The target was an anticodon-binding domain-containing protein: MVEKYHDDKGIIWPESVAPYQVHLIGLDLKDKSIKSKVFKVYKELLDKNVDVLFDDREEVTAGEKFADADLIGIPIRLVVSKRTDNQVEFKKRTDKKTELLALDDIIGRL

The starting binder was a nanobody, numbered here sequentially along its chain: DVQLQASGGGSVQAGGSLRLSCVASQNLDRFFFMGWYRQVPGSQRERVALIWDDLTDYAGSVEGRFTISRDNAKNSIYLQMNNLKPEDSAVYYCRAPRRFGYWGQGTQVTVSS

Co-folded model of the target and the binder:
């Protein structure tokens, strides 16, 4: 199954068999306000029974986290950073488009 | 490969207290996001409490009764459970969100009325 679903950056899991629905990435995590926002996003996703893989590493660059996300291939990537303010970056693994959305809107799409 | 081991469960009368411990097998990062979760057979796992540095969060059903804490020197987290109710009976698990897949063995808490 996995061998049928990939590109040059890694695995592309179909939603029906993916080990997690969402890959949540926190950037700028040394900033307490950002850490608080990511913490809130994570707990809200868990409360809605979303299977989340959370990248909470503080000493890893954004580029490394994105490369790891592509390699792992979780269908949906969410990003919280200084640039997202009170919203969350949403990207499907197979899509080139990134959107800034409120968390409630993201949960509605899951 | 880091294993997380929850312990400290047991049987207690309603209104009693228990303290759960979660210890990493070795080499756990000091700056880690950890949580306590619980599961009643036949139900999905539920978040009980989360800790990340000095940020904490509790499920509404346990707020004011449970306290999560950590010992940075031991790379351990604890869950102090006071005023226990029969509804708190479950298997309790600790987990770091970055780890893939496996919940490991939990610790059983049984509260009798």
């Amino acid at each position: 199954m996995v061998e049928k679903y990939h590109d040059d950056k890694g695995i592309i899991w179909p939603e029906s068999v993916a080990p997690y629905q969402v890959h949540l990435i926190g950037l700028d995590l040394k900033d307490k306000s950002i850490k608080s926002k990511v913490f809130k996003v994570y707990k809200e996703l868990l409360d809605k029974n979303v299977d989340v893989l959370f990248d909470d590493r503080e000493e890893v660059t954004a580029g490394e986290k994105f490369a790891d996300a592509d390699l792992i291939g979780i269908p949906i990537r969410l990003v919280v950073s200084k640039r997202t303010d009170n919203q969350v970056e949403f990207k499907k693994r197979t899509d080139k488009k990134t959107e800034l959305l409120a968390l409630d809107d993201i949960i509605g799409r899951l | 490969d880091v294993q997380l081991q929850a312990s400290g469960g047991g049987s207690v009368q309603a209104g009693g207290s228990l303290r759960l411990s979660c210890v990493a097998s070795q080499n756990l990062d000091r700056f880690f996001f950890m949580g306590w979760y619980r599961q009643v057979p036949g139900s999905q796992r539920e978040r009980v409490a989360l800790i990340w540095d000095d940020l904490t969060d509790y499920a509404g059903s346990v707020e004011g009764r449970f306290t999560i804490s950590r010992d940075n020197a031991k790379n351990s987290i604890y869950l102090q459970m006071n005023n226990l109710k029969p509804e708190d009976s479950a298997v309790y698990y600790c987990r770091a969100p970055r780890r893939f897949g496996y919940w490991g063995q939990g610790t059983q808490v049984t509260v009798s009325s």

All structures, and the direction of every change in binding, were computational predictions that no measurement confirmed.

The first round made Phe32Ser + Phe33Val in the binder's CDR1. Phe32 only grazed target Asp56, while Phe33 lay against target Phe39, Tyr42, Phe54 and Asp56, with a backbone hydrogen bond to the aspartate. The pair ranked better and became the parent sequence. Val33 kept that bond and the contact with Phe54, and Ser32 still only brushed Asp56, while binder Tyr37 and Gln44 lost framework contacts with the target. Smaller side chains may have let the loop settle more comfortably, but the contacts alone did not explain the gain.

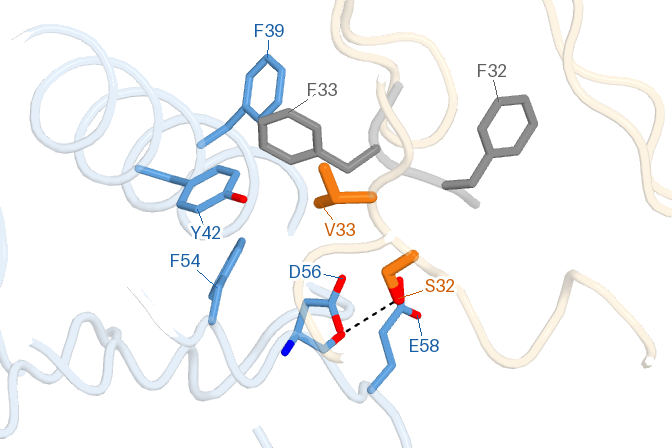
Phe32Ser + Phe33Val beside target Phe39, Tyr42, Phe54 and Asp56, with old side chains gray, new ones orange and target residues blue. Throughout, dashed lines are the polar contacts of just the one model drawn; the discussion ignores those that don't recur across predictions.

Next came Val33Lys + Pro97Tyr. Both old residues rested on target Phe54, and Val33 also held target Asp56. This design ranked far worse than the parent sequence. Lys33 formed a salt bridge to Asp56 but gave up the backbone hydrogen bond, and Tyr97 left Phe54 to skim target Tyr42 and Leu46. The surface around Phe54 probably suited compact, nonpolar residues better, though either change could have been responsible.

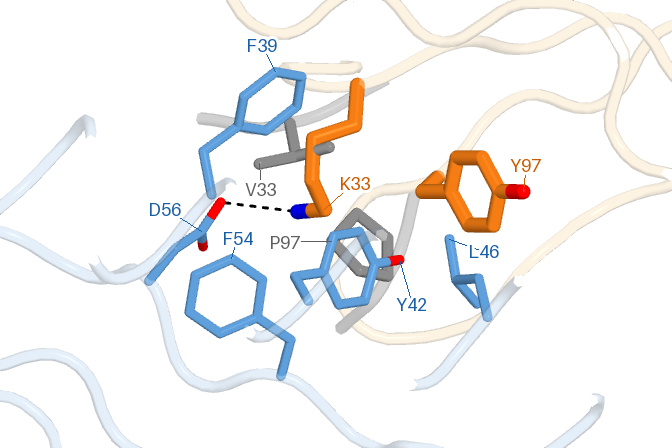
Val33Lys + Pro97Tyr with target Tyr42, Leu46, Phe54 and Asp56.

Round three tried Arg95Leu + Phe100Arg in CDR3. Arg95 had scarcely reached target Tyr20, whereas Phe100 covered a hydrophobic patch of target Tyr20, Leu53 and Ile72. The ranking was essentially unchanged, and the parent sequence stayed. The binder shifted its pose, with Arg100 pairing with target Asp51 and hydrogen bonding to the backbone of target Ala18, while Leu95 grazed target Leu46. The new polar contacts may have offset the lost aromatic packing.

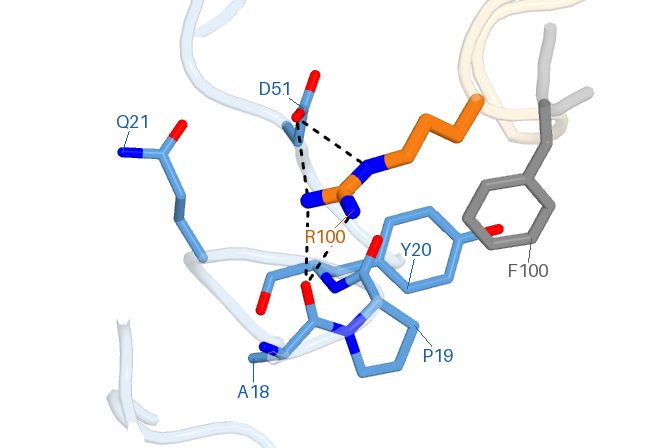
Phe100Arg near target Ala18, Pro19, Tyr20 and Asp51, with the old binder laid onto the new pose.

Phe31Thr altered a CDR1 residue that had no consistent contact with the target. It ranked about level with the parent sequence and was not kept. Thr31 did reach target Glu58, but this peripheral contact apparently added little.

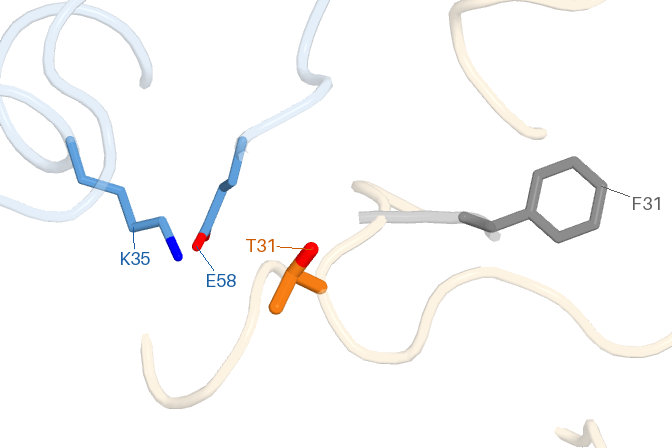
Phe31Thr near target Lys35 and Glu58, with the old binder superimposed on the new pose.

The fifth round combined Met34Leu + Arg98Trp. Met34 made no lasting contact, and Arg98 in CDR3 formed a salt bridge with target Asp56 while lying against the like-charged target Arg57. The result ranked better, and both changes were carried forward. Trp98 spread across target His23, Leu53, Phe54, Asp55, Arg57 and Ile72, with a main-chain hydrogen bond to Phe54. Binder Ser32 and Tyr37 also gained hydrogen bonds, to target Glu58 and Tyr42 respectively. Trading charge repulsion for a broad ring surface was the likeliest explanation, although Leu34, still off the interface, could have helped indirectly.

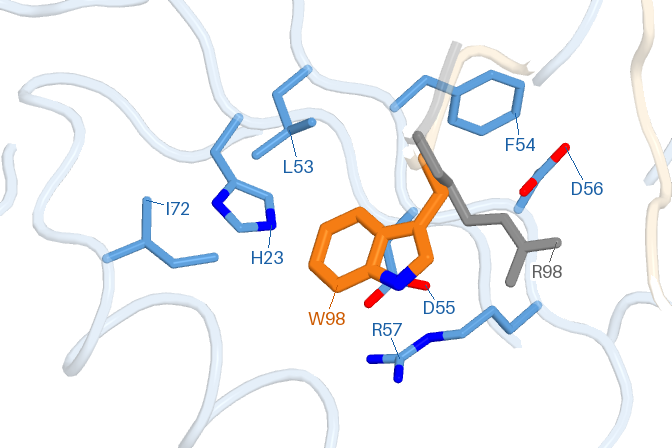
Arg98Trp among target His23, Leu53, Phe54, Asp55, Arg57 and Ile72.

Thr56Ser trimmed a CDR2 residue that lightly touched target Phe39 and Lys43. The ranking hardly moved, so threonine stayed. Ser56 still grazed Phe39, and binder Ser32 lost its packing against target Glu58. The threonine methyl seemed to matter little.

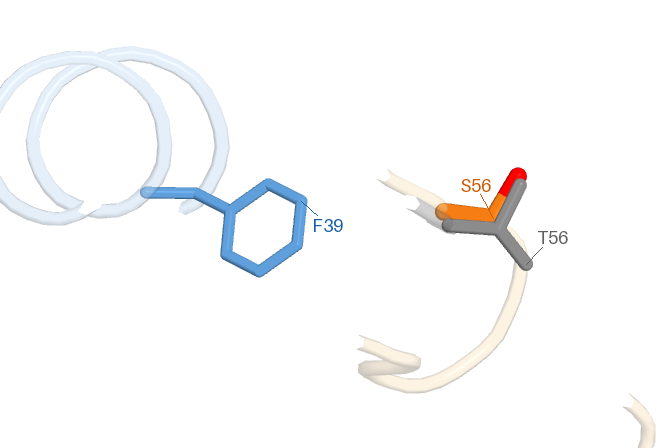
Thr56Ser beside target Phe39.

In round seven, Leu50Arg + Asp57Ser replaced two CDR2 residues facing a target helix, where Leu50 met Phe39 and Tyr42 and Asp57 met Phe39 and Lys43. The variant ranked far worse. No reliable complex was predicted, leaving no new contacts to interpret. One plausible cause was the arrival of a long, charged side chain on an aromatic surface close to target Lys43.

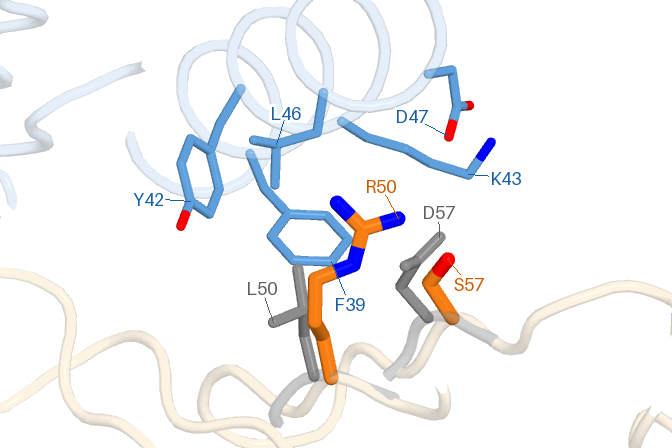
Leu50Arg + Asp57Ser with target Phe39, Tyr42, Lys43, Leu46 and Asp47.

Leu55Trp + Arg99Tyr followed. Leu55 sat on target Lys35 and Phe39, and Arg99 made glancing contact with target Tyr20 and Leu53. This pair ranked worse. Trp55 extended to target Ser36, and the backbones of binder Tyr99 and Pro97 bonded to target Tyr20 and Phe54 respectively, while binder Ser32 lost its packing on target Glu58. With so much gained, the contacts offered no clear reason for the decline.

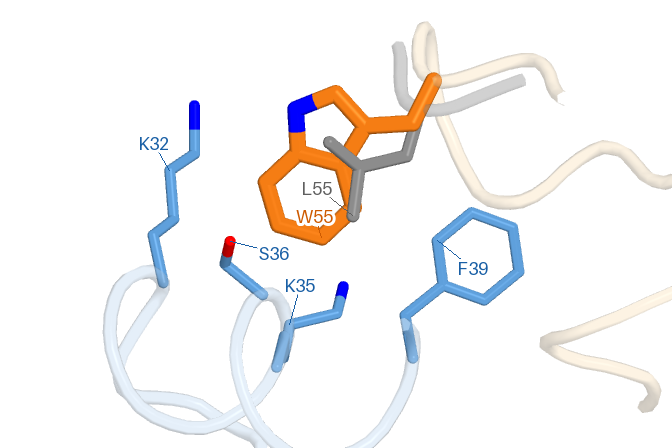
Leu55Trp alongside target Lys32, Lys35, Ser36 and Phe39.

The ninth round introduced Ser32Leu + Leu50Met. Ser32 by now hydrogen bonded to target Glu58 and the backbone of target Asp56, and Leu50 lay on target Phe39 and Tyr42. Against the parent sequence, the design ranked worse. Leu32, lacking a hydroxyl, lost those bonds. Met50 reached farther, to target Lys43 and Leu46, but binder Tyr37 and Trp52 lost hydrogen bonds and Trp98 left target Ile72. The extra helix contact probably could not repay the weakened polar network.

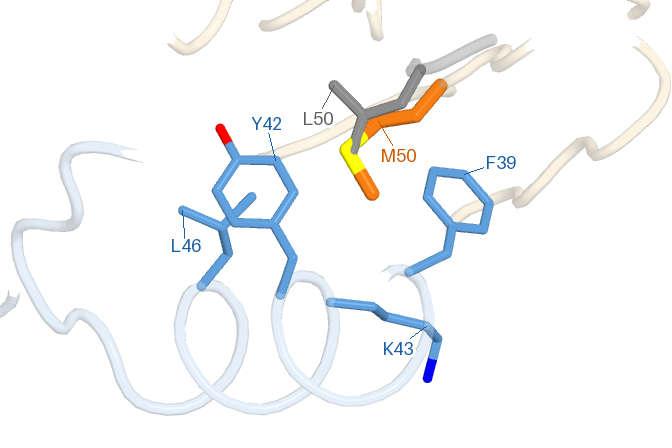
Leu50Met against target Phe39, Tyr42, Lys43 and Leu46.

Leu55Phe + Phe100Tyr changed the leucine resting on target Lys35 and Phe39 and the phenylalanine resting on target Leu53 and Ile72. It ranked far worse. Phe55 added target Ser36, Tyr100 exchanged Ile72 for target Tyr20, and binder Ser32 and Trp52 loosened their hold on target Glu58. A hydroxyl may have been unwelcome by Ile72, or a rigid ring at binder position 55 may have displaced its neighbours.

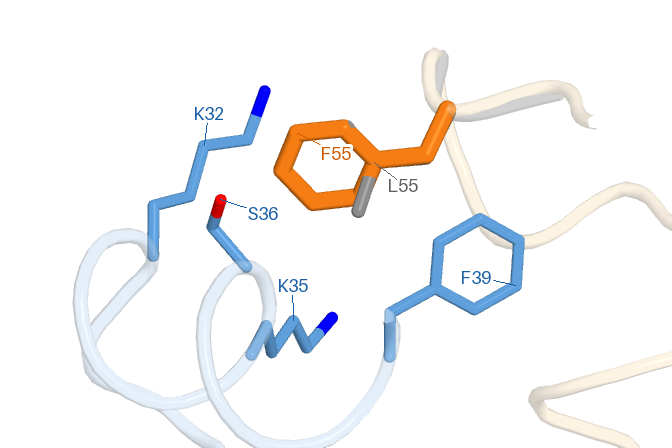
Leu55Phe next to target Lys32, Lys35, Ser36 and Phe39.

Round eleven tested Leu50Lys + Leu55Phe. The two leucines shared target Phe39, with Leu50 also touching target Tyr42 and Leu55 target Lys35. This combination also ranked far worse. Lys50 left Phe39, hydrogen bonding to Tyr42 and touching target Leu46, while Phe55 lost Lys35 and binder Ser32 let go of target Glu58. As in round seven, a positive charge at position 50 seemed a poor match for the aromatic helix face, although Leu55Phe had likewise now appeared in two steep declines.

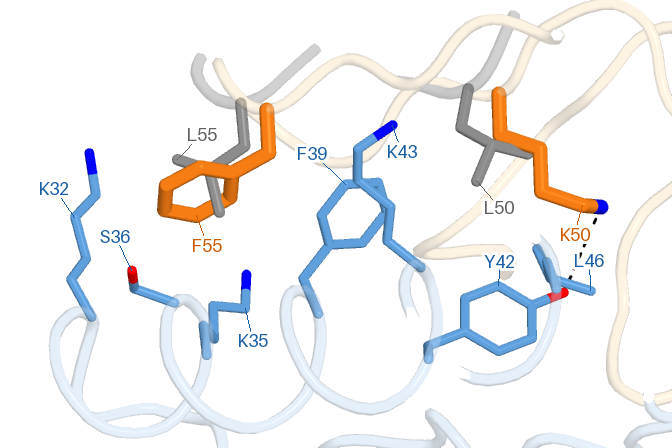
Leu50Lys + Leu55Phe along target Lys35, Ser36, Phe39, Tyr42 and Leu46.

Val33Ala + Trp52Val came next. Val33 touched target Phe39, Phe54 and Asp56, and Trp52 in CDR2 nestled among target Leu29, Lys35, Val38, Phe39 and Phe54 while hydrogen bonding to Glu58. The smaller pair ranked far worse. Each new residue retained only Phe39, and neither position 32 nor 33 of the binder held Asp56 any longer. Removing the indole probably left a hydrophobic hollow unfilled, with the alanine perhaps adding to the loss.

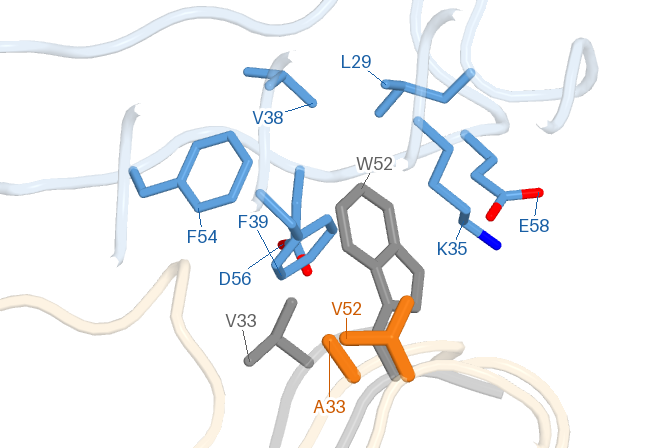
Val33Ala + Trp52Val among target Leu29, Lys35, Val38, Phe39, Phe54 and Asp56.

Round thirteen made the single change Asp57Asn, where the binder's aspartate lay against target Phe39 and Lys43. It ranked better and became the new parent sequence. Asn57 touched the same residues, and binder Trp98 lost its main-chain bond to target Phe54, so added contacts were not the explanation. A neutral amide of similar size may simply have cost less to desolvate beside Phe39 than a carboxylate, even with a lysine nearby.

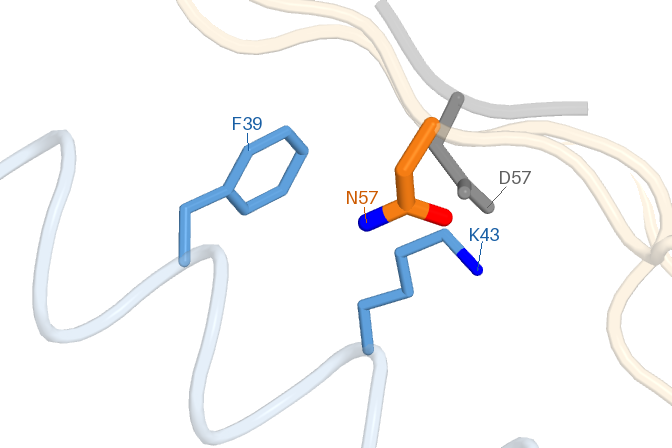
Asp57Asn beside target Phe39 and Lys43.

Thr56Leu + Phe100Asp replaced a threonine that just brushed target Phe39 and the ring covering target Tyr20, Leu53 and Ile72. The design ranked worse. Leu56 remained marginal, Asp100 kept only a faint contact with Tyr20, and binder Pro97 came off target Phe54. A short carboxylate was presumably a poor substitute for a ring on that hydrophobic patch.

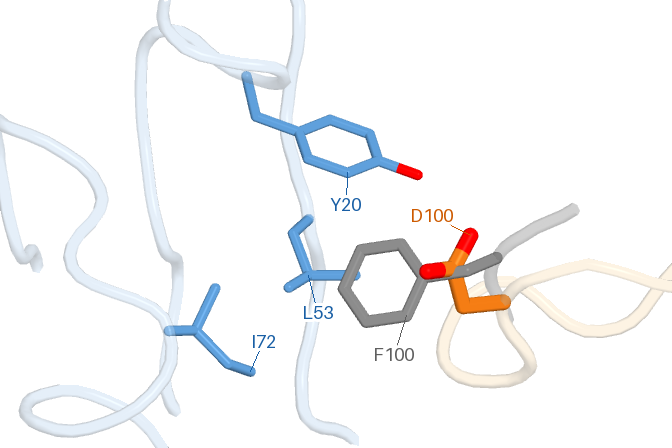
Phe100Asp with target Tyr20, Leu53 and Ile72.

In round fifteen the changes were Leu55Ser + Pro97Met. Leu55 had contacted target Lys35, Ser36 and Phe39, and Pro97 had fitted against target Tyr42 and Phe54. The variant ranked far worse, and its placement on the target was too uncertain to read. Serine may have removed useful nonpolar surface, and losing the proline may have loosened CDR3, but both ideas remained conjecture.

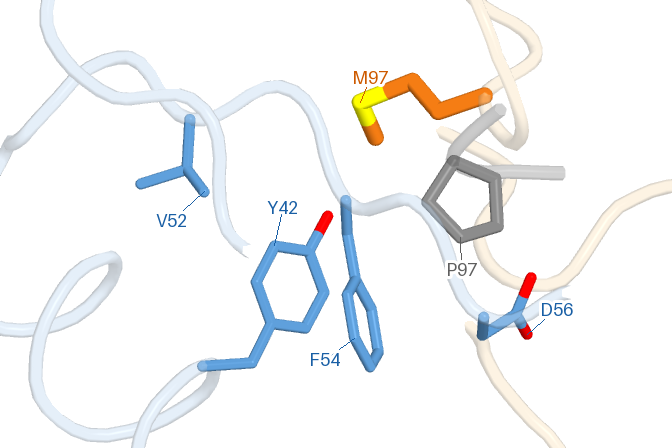
Pro97Met near target Tyr42, Val52, Phe54 and Asp56.

Asn57Ile + Arg99Val altered the asparagine lying on target Phe39 and Lys43 and the arginine whose backbone bonded to target Tyr20. Together they ranked far worse. Ile57 kept the same neighbours, but Val99 had no stable contact, and binder Arg47 lost interactions with target Lys43 and Leu46. A new salt bridge from binder Asp54 to target Lys32 evidently did not compensate. Either beta-branched residue could have strained the local backbone.

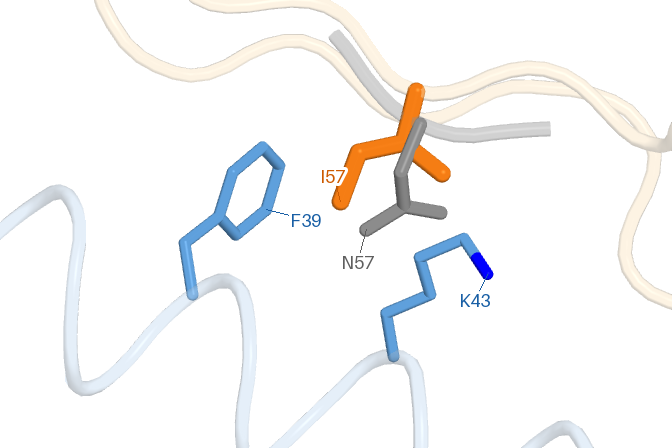
Asn57Ile against target Phe39 and Lys43.

Round seventeen tried Asn57His alone, again at the contact with target Phe39 and Lys43. It ranked far worse than the parent sequence. His57 kept both neighbours and added a hydrogen bond to target Asp47, but binder Ser32 lost its bonds to target Asp56 and Glu58. The larger ring may have nudged the binder enough to disturb CDR1, buying a local bond at a greater cost elsewhere.

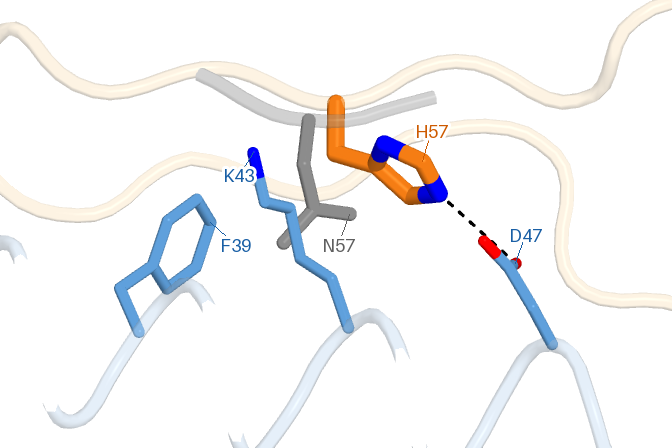
Asn57His with target Phe39, Lys43 and Asp47.

The best design was therefore the parent sequence from round thirteen, carrying Phe32Ser + Phe33Val + Met34Leu + Asp57Asn + Arg98Trp. It ranked far better than the start, and its interface was predicted with confidence.

Its sequence was: DVQLQASGGGSVQAGGSLRLSCVASQNLDRFSVLGWYRQVPGSQRERVALIWDDLTNYAGSVEGRFTISRDNAKNSIYLQMNNLKPEDSAVYYCRAPWRFGYWGQGTQVTVSS

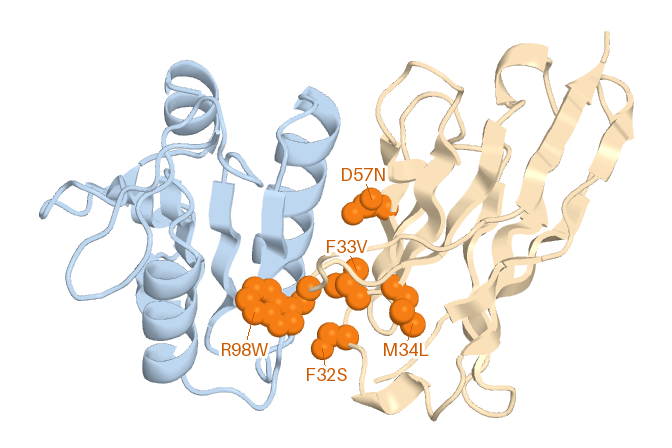
The whole final complex, with the target pale blue, the binder pale orange and the side chains that differ from the start as orange spheres.

Overall, the predictions favored a binder that covered the target's Phe39, Tyr42 and Phe54 with closely fitting nonpolar side chains: a large aromatic at Trp52, leucines at 50 and 55, and compact residues at Val33 and Pro97. In CDR3, the rings of Trp98 and Phe100 suited the patch around target Leu53 and Ile72. Small, neutral polar residues were preferred at binder position 32, where serine bonded to target Asp56 and Glu58, and at 57, where asparagine outranked both aspartate and histidine in single changes. Binder positions 31 and 56 tolerated the single substitutions tried.

The predictions disfavored designs with positive charge at binder position 33 or 50, a small residue at 52, an aromatic or serine at 55, or aspartate or tyrosine at 100, though all of these came from paired changes. An added hydrogen bond or salt bridge was no guarantee of better predicted binding, especially when it came at the expense of the nonpolar packing or of CDR1's hold on target Asp56 and Glu58.